Substitutions in a nanobody directed at a BFD-like protein

The target is a BFD-like [2Fe-2S] binding domain-containing protein from Gammaproteobacteria, or possibly one domain of it. Its site is mostly helical, with an adjoining loop, and mixes nonpolar side chains with polar and charged ones.

Target sequence: MKPDCHTAMIQLIQQARDAFPFGVPEAELCGGKCIGCPKKLLELVDTELCDWETRLEHGEVPKLGDISRLGKLCRNVHRGLKRNGVV

Starting nanobody sequence: QLQLVESGGGLVQPGGSLRLSCEASGFTISIHNMYWYRQAPGKQRELVAFIQYDGSTDYADSVKGRFTISRDNAKNTVYLQMNSLRPEDTAIYYCAKIRNGLGGRHEYWGKGTPVTVSS

A model of the two together, with the target as the first chain:
């Protein structure tokens, strides 16, 4: 059975939280660079993940476009982290 | 305010059964991974079982075949059915919600329900 949008969003959130290095100390994330700092990228994605978790808790049903936008954000953050050698 | 309230613990003879409940409030268990841990006196807290958001489950080797984790999303409750209990299962049992986020691992714990397995 294909996942509905509610299930798909939950799955995306869990995959993101498993994949991103939220527990890596700041010193290992940033070598003093100001722009493109992995800490700021992780803050950005965590904010969006928390927002969707809250919306799901309150019964909101995501649209396919919401899943696509969060997926794109996650891919962009991952790419930024990869450029900085964090993933 | 997130709360996890465990119940169903008690004294039971070896070979007996208990069913633990963990009722959650302040969040919906259906979108989260939920865990049972236990802590015997003088030991570190150890994982017993977990159930993921998609319903998949896994167990510590020491309890496989004897314990079953389940949930009822309508009641916002996680269960641990404990069969064939042994004295080494004696511990305080804790329900938990654990996820990764900023600062690392975010853990929300209940206060625990004691289980004693003794003749």
């Amino acid at each position: 059975m294909k996942p509905d949008c509610h299930t798909a969003m939950i799955q995306l959130i869990q995959q993101a939280r498993d994949a991103f290095p939220f527990g890596v100390p700041e010193a290992e994330l940033c070598g003093g660079k100001c722009i493109g700092c992995p800490k700021k990228l992780l803050e950005l994605v965590d904010t969006e993940l928390c927002d969707w978790e809250t919306r799901l808790e309150h019964g909101e049903v995501p649209k396919l476009g919401d899943i696509s936008r969060l997926g794109k954000l996650c891919r962009n953050v991952h790419r930024g982290l990869k450029r900085n050698g964090v993933v | 305010q997130l709360q996890l309230v465990e119940s169903g613990g008690g004294l039971v003879q070896p070979g007996g059964s208990l069913r633990l409940s963990c009722e959650a409030s302040g969040f919906t268990i259906s979108i989260h991974n939920m865990y049972w841990y236990r802590q015997a006196p003088g030991k570190q807290r150890e994982l017993v079982a977990f159930i993921q958001y998609d319903g998949s489950t896994d167990y510590a080797d020491s309890v496989k075949g004897r314990f079953t984790i389940s949930r009822d999303n309508a009641k916002n409750t996680v269960y641990l059915q404990m069969n064939s209990l042994r004295p080494e299962d004696t511990a305080i049992y804790y329900c938990a919600k654990i996820r990764n986020g900023l600062g690392g691992r975010h853990e929300y714990w209940g206060k625990g329900t004691p289980v004693t397995v003794s003749s």

Numbering is sequential along each chain and follows no antibody scheme. All structures and binding outcomes here are computed predictions, and none has been measured.

Initially, the binder's first recognition loop, CDR1, lies near target Glu57, CDR2 lies against target Ile10 and Gln14, and CDR3 reaches target Arg17, Phe22 and Leu42. Each variant is made from, and compared with, the best design so far, and only improvements are carried forward.

Changing binder Phe27 to Arg and Ile31 to Thr is predicted to be severely damaging. In CDR1, Phe27 only grazes target Glu57, whereas Ile31 nestles against target Ile10, Leu56 and Glu57. Smaller, polar threonine may cover this patch poorly, but the variant has no reliable pose, and either substitution could be responsible.

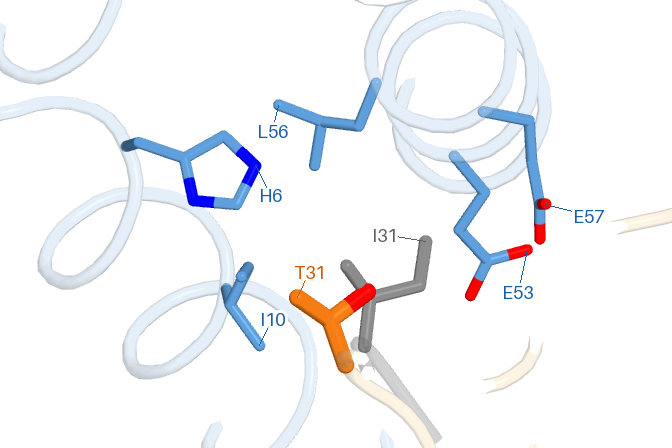
Ile31 to Thr, overlaid on the earlier pose near target Ile10, Leu56 and Glu57, with the old side chain gray, the new orange and the target blue. Here and below, any dashes link polar atoms that lie close in one sampled model; the description keeps to bonds found in a majority of the models.

With Asn100 to His and Leu102 to Tyr in CDR3, the modelled interaction gets weaker. Asn100 hydrogen-bonds with target Arg17, and Leu102 rests against target Phe22, Leu42, Glu43 and Asp46. Either new ring might be too bulky, although the resulting contacts are uncertain.

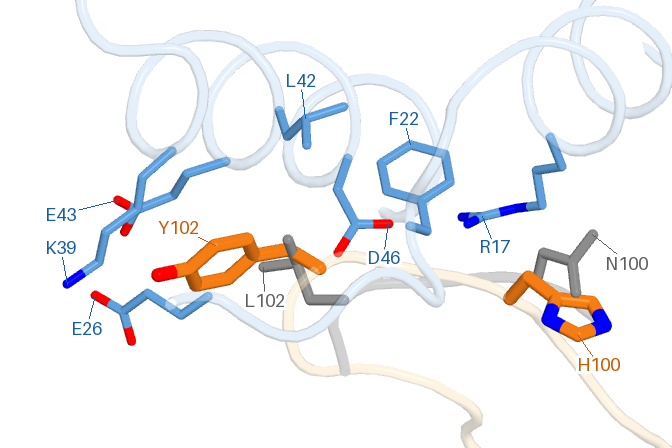
Asn100 to His and Leu102 to Tyr, near target Arg17, Phe22 and Leu42.

Replacing binder Tyr53 with Trp and Gly104 with Arg greatly weakens the modelled interaction. Tyr53, in CDR2, lies on target Ile10, Gln11 and Gln14, while Gly104, in CDR3, bonds backbone to backbone with target Phe22. Both substitutions add bulk and may cause crowding, but no dependable structure confirms this.

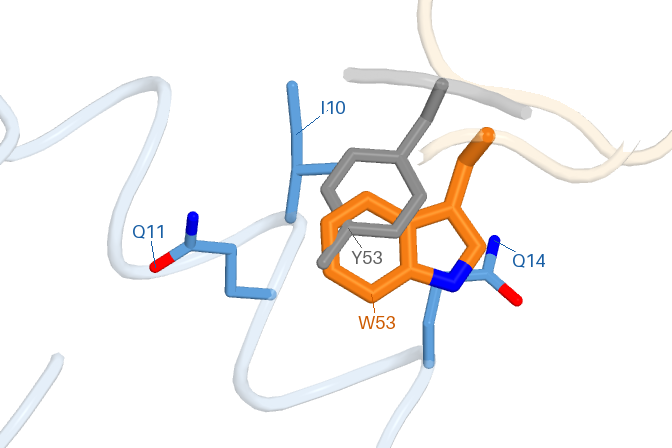
Tyr53 to Trp, beside target Ile10, Gln11 and Gln14.

The single substitution Gly103 to Glu in CDR3 is predicted to be highly damaging. Glycine merely brushes target Phe22 and the variant cannot be placed reliably, so contacts do not explain the loss. The loop may need glycine's flexibility, or nearby acidic target residues may repel glutamate.

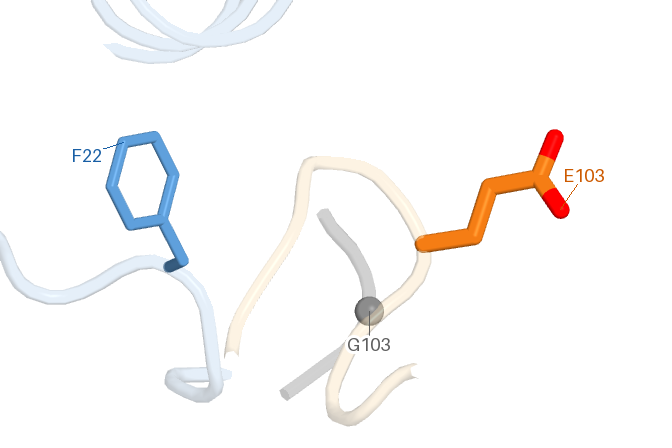
Gly103 to Glu, beside target Phe22.

When Arg99 in CDR3 becomes Asn, the modelled interaction gets weaker. Arginine forms a salt bridge with target Glu53, despite lying near the like charge of target Arg17. Asparagine's placement is unresolved, but it is short and neutral, so losing the bridge probably outweighs any relief from repulsion.

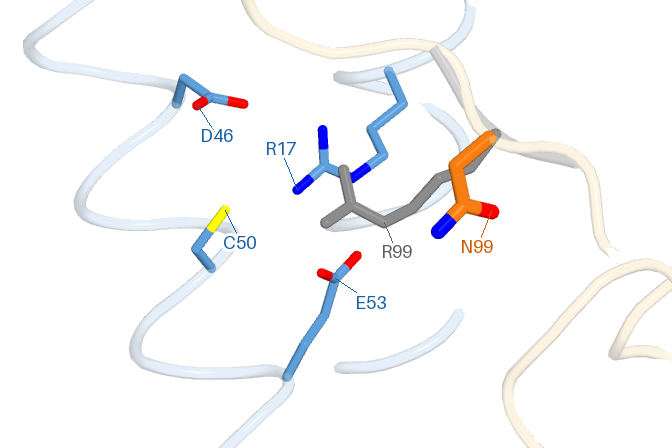
Arg99 to Asn, near target Arg17 and Glu53.

Combining Arg99 to Lys with Gly101 to Ile in CDR3 is predicted to be damaging. Lysine keeps the charge but may reach target Glu53 less well. Isoleucine may crowd a spot where glycine lightly meets target Arg17, Phe22 and Asp46. Without a trustworthy pose, both explanations remain tentative.

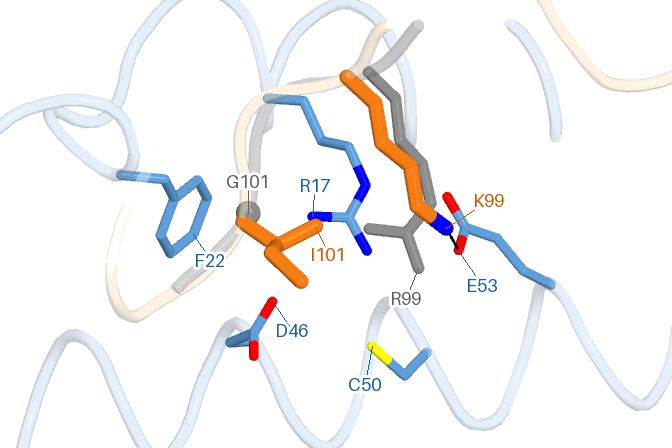
Arg99 to Lys and Gly101 to Ile, near target Arg17, Phe22 and Glu53.

Binder Tyr53 to Leu, together with Asn100 to Gln, makes the modelled interaction much weaker. Leucine removes the flat ring lying over target Ile10, and glutamine lengthens the side chain that bonds to the backbone of target Arg17. Either could spoil the fit, though the new arrangement is uncertain.

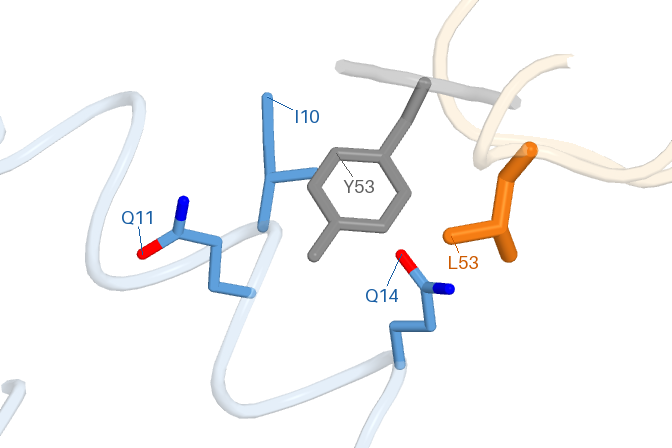
Tyr53 to Leu, with target Ile10, Gln11 and Gln14.

Changing binder Ile31 to Leu and Arg99 to His is predicted to be very damaging, and leaves no convincing pose. Leucine would present differently branched atoms to target Ile10 and Leu56. Histidine, shorter than arginine and mostly neutral, is unlikely to preserve the bridge to target Glu53.

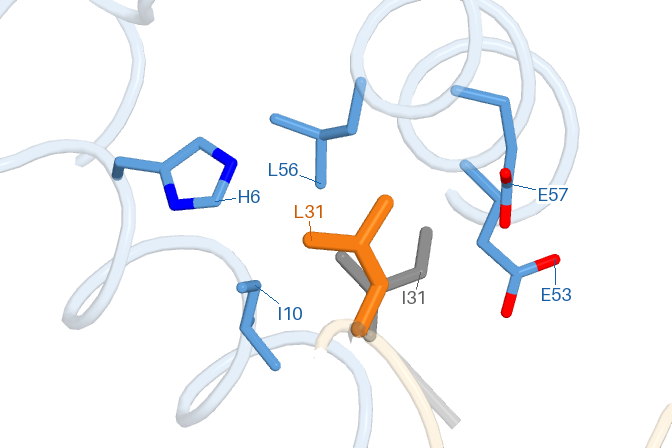
Ile31 to Leu, near target Ile10, Leu56 and Glu57.

With Leu102 to Arg and Gly103 to Phe in CDR3, the modelled interaction weakens sharply. The new contacts cannot be assigned. Arginine would bring charge to leucine's place beside target Phe22 and Leu42, while phenylalanine might restrict the loop.

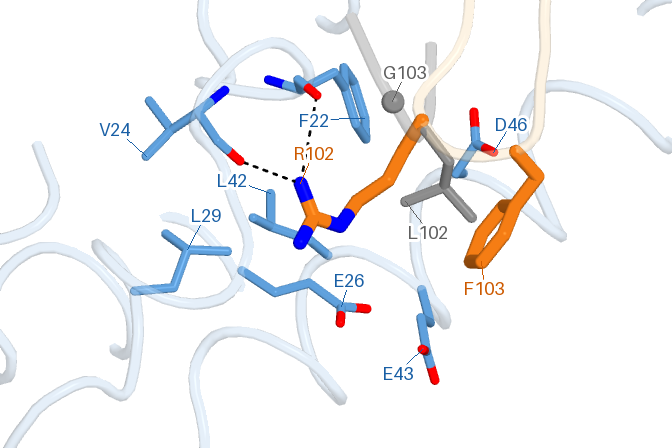
Leu102 to Arg and Gly103 to Phe, near target Phe22, Leu42 and Asp46.

Binder Phe27 to Val, paired with Tyr53 to Phe, is predicted to be advantageous, and both are carried forward. Val27 still only skims target Glu57, and Phe53 keeps the ring's contacts with target Ile10, Gln11 and Gln14, suggesting that the hydroxyl is dispensable. Elsewhere, binder Thr28 settles against target Glu57, and binder Gly103 gains a backbone hydrogen bond with target Phe22. These adjustments may explain the gain, but neither substitution can be credited alone.

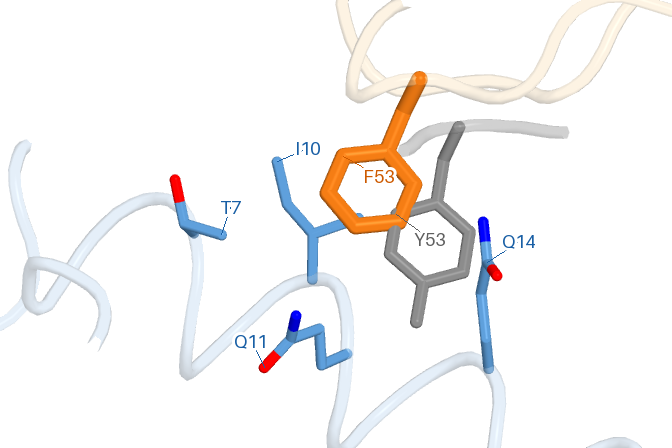
Tyr53 to Phe, with target Thr7, Ile10, Gln11 and Gln14.

Changing binder Phe53 to Pro and Leu102 to Asp makes the modelled interaction far weaker, with no reliable pose. Proline removes the aromatic surface facing target Ile10 and constrains the backbone. Aspartate probably suits neither the nonpolar target Phe22 and Leu42 nor the acidic target Glu43 and Asp46.

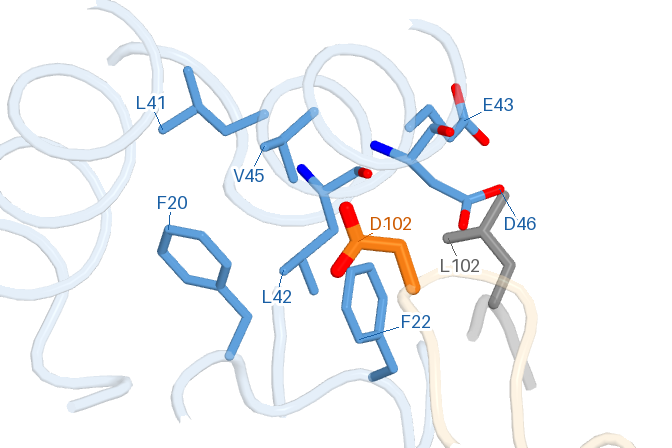
Leu102 to Asp, overlaid on the earlier pose near target Phe22, Leu42, Glu43 and Asp46.

When Val27 in CDR1 becomes Asn, the modelled interaction gets stronger, and this becomes the best design so far. Valine hardly reaches target Glu57, whereas asparagine hydrogen-bonds to it. An amide donor suits a carboxylate, so this bond is the likely source of the gain.

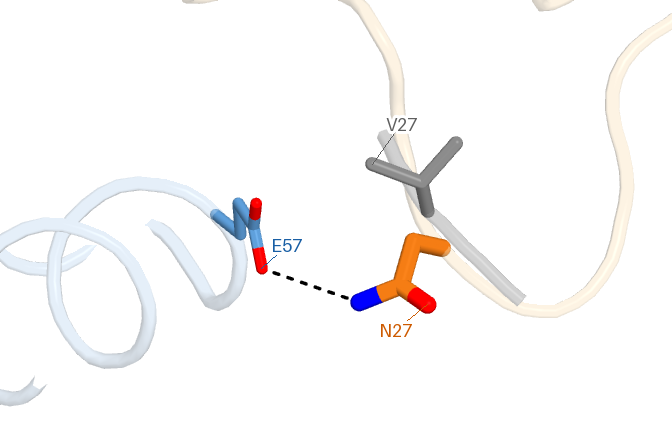
Val27 to Asn, beside target Glu57.

Binder Phe53 to Met with Gly103 to Arg is predicted to be severely damaging. Phe53 by now also touches target Thr7, and flexible methionine may cover that helix less well. Arginine may disturb glycine's backbone bond to target Phe22. The variant's own contacts remain unresolved.

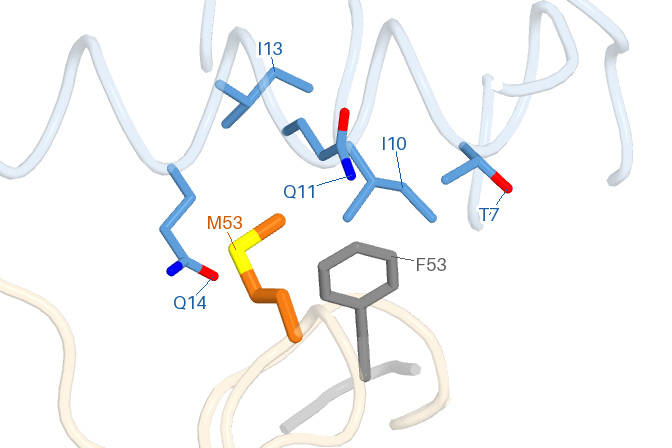
Phe53 to Met, near target Thr7, Ile10, Gln11 and Gln14.

Replacing binder Thr28 with Lys and Phe53 with Glu leaves the modelled interaction much weaker. At this stage Thr28, in CDR1, has only marginal contact with target Glu57. Trading the ring over target Ile10 for a charge seems costly, but the pose is uncertain and lysine may also contribute.

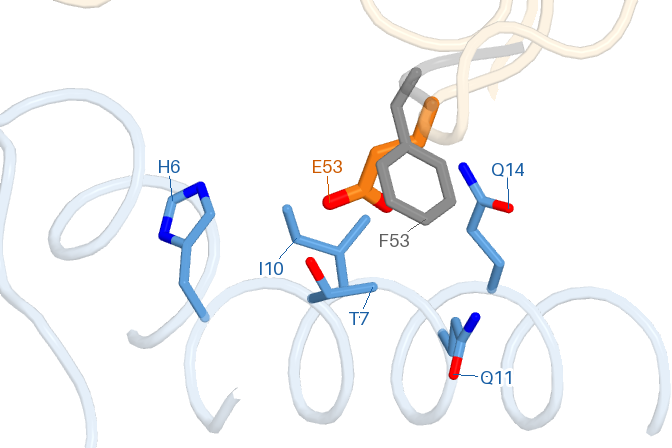
Phe53 to Glu, overlaid on the earlier pose near target Thr7, Ile10, Gln11 and Gln14.

The binder substitutions Phe53 to Trp and Leu102 to Tyr are together predicted to be damaging. Tryptophan retains target Thr7, Ile10 and Gln11 but loses Gln14. Tyrosine exchanges target Phe22 for Lys39 and adds a backbone hydrogen bond to target Asp46. CDR1 gains contacts, but binder Asn100 loses its packing and one mode of hydrogen bonding with target Arg17, and binder Gly103 loses its bond to target Phe22. The larger rings may shift CDR3 out of place.

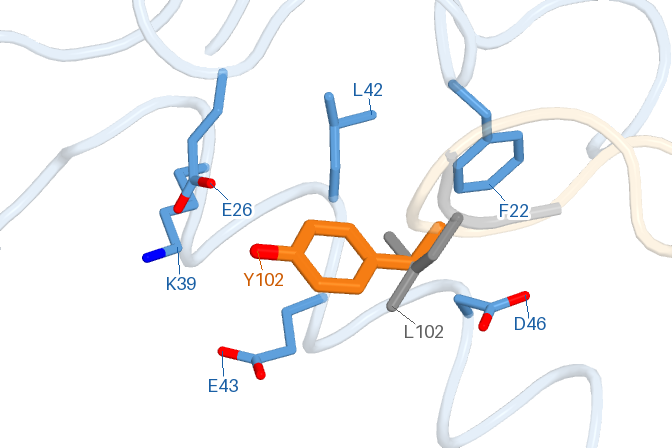
Leu102 to Tyr, near target Phe22, Lys39, Leu42 and Asp46.

With Thr28 to Ser and His32 to Tyr in CDR1, the modelled interaction gets stronger, and both are kept. Serine sits more closely against target Glu57. Tyrosine, like histidine, hydrogen-bonds to that residue, but also lays its ring against target Glu53 and Glu57. Closer packing plausibly helps, though the two effects cannot be separated.

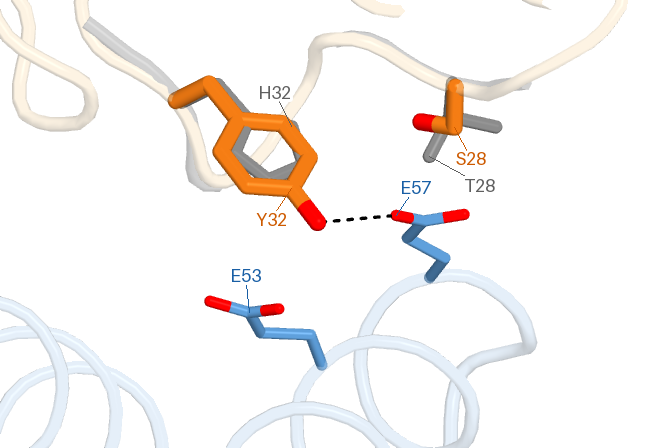
Thr28 to Ser and His32 to Tyr, with target Glu53 and Glu57.

On its own, binder Phe53 to Thr is predicted to be highly damaging. Phenylalanine spans target Thr7, Ile10, Gln11 and Gln14, while threonine reaches only Ile10. It appears too small to cover this helical face.

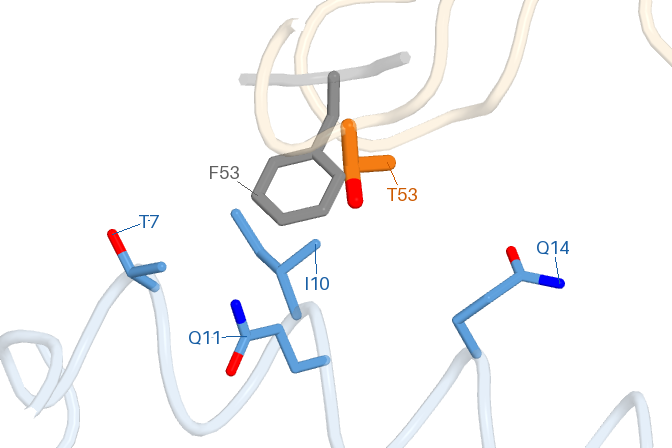
Phe53 to Thr, beside target Thr7, Ile10, Gln11 and Gln14.

Changing binder Leu102 to Pro weakens the modelled interaction. Proline keeps contact with target Phe22 and Asp46 but loses Leu42 and Glu43, suggesting that this position needs reach as well as nonpolar character.

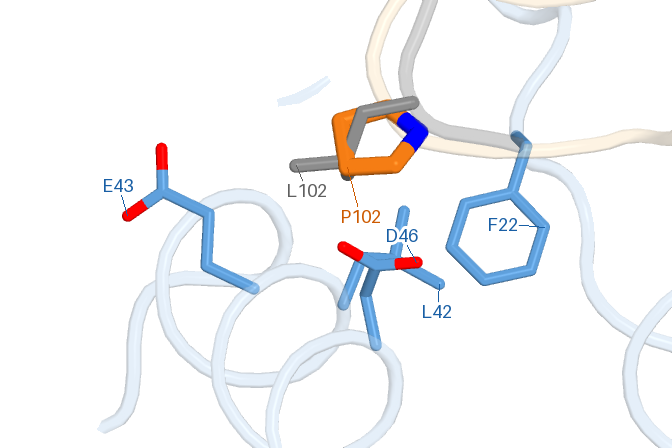
Leu102 to Pro, with target Phe22, Leu42, Glu43 and Asp46.

The best design overall carries Phe27 to Asn, Thr28 to Ser, His32 to Tyr and Tyr53 to Phe. Its interface is confidently modelled, and its predicted interaction is far stronger than that of the start.

Final nanobody sequence: QLQLVESGGGLVQPGGSLRLSCEASGNSISIYNMYWYRQAPGKQRELVAFIQFDGSTDYADSVKGRFTISRDNAKNTVYLQMNSLRPEDTAIYYCAKIRNGLGGRHEYWGKGTPVTVSS

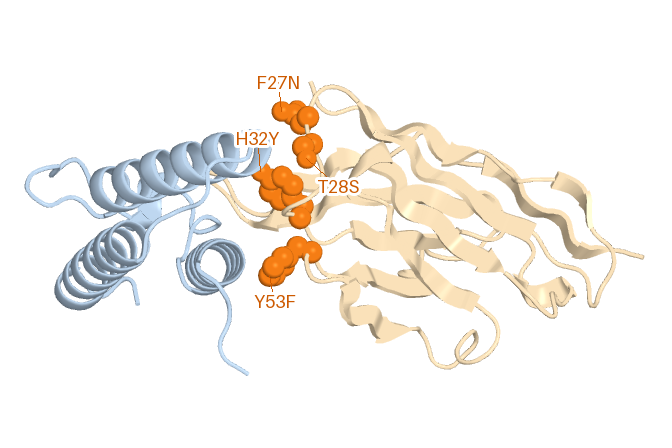
The whole final complex, with the target pale blue, the binder pale orange and side chains that differ from the start as orange spheres.

For this target, the predictions favor a CDR1 that surrounds target Glu57 with hydrogen-bond donors and close packing. Binder Asn27 and Tyr32 supply the donors, small Ser28 fits alongside, and Ile31 covers target Ile10 and Leu56. Binder Asn33 bonds to target Gln14 but is untested. In CDR2, the preferred residue at position 53 is phenylalanine, whose ring spans the target helix.

In CDR3, the predictions favor long, positive Arg99 opposite target Glu53, polar Asn100 beside target Arg17, nonpolar Leu102 against target Phe22 and Leu42, and glycines at 103 and 104 for backbone bonding to target Phe22. On the binder, they argue most directly against threonine at 53, asparagine at 99, proline at 102 and glutamate at 103. Less certainly, because the evidence comes from paired substitutions, they discourage larger rings or charges at 53 and 102, reshaping Ile31, and adding bulk at the CDR3 glycines.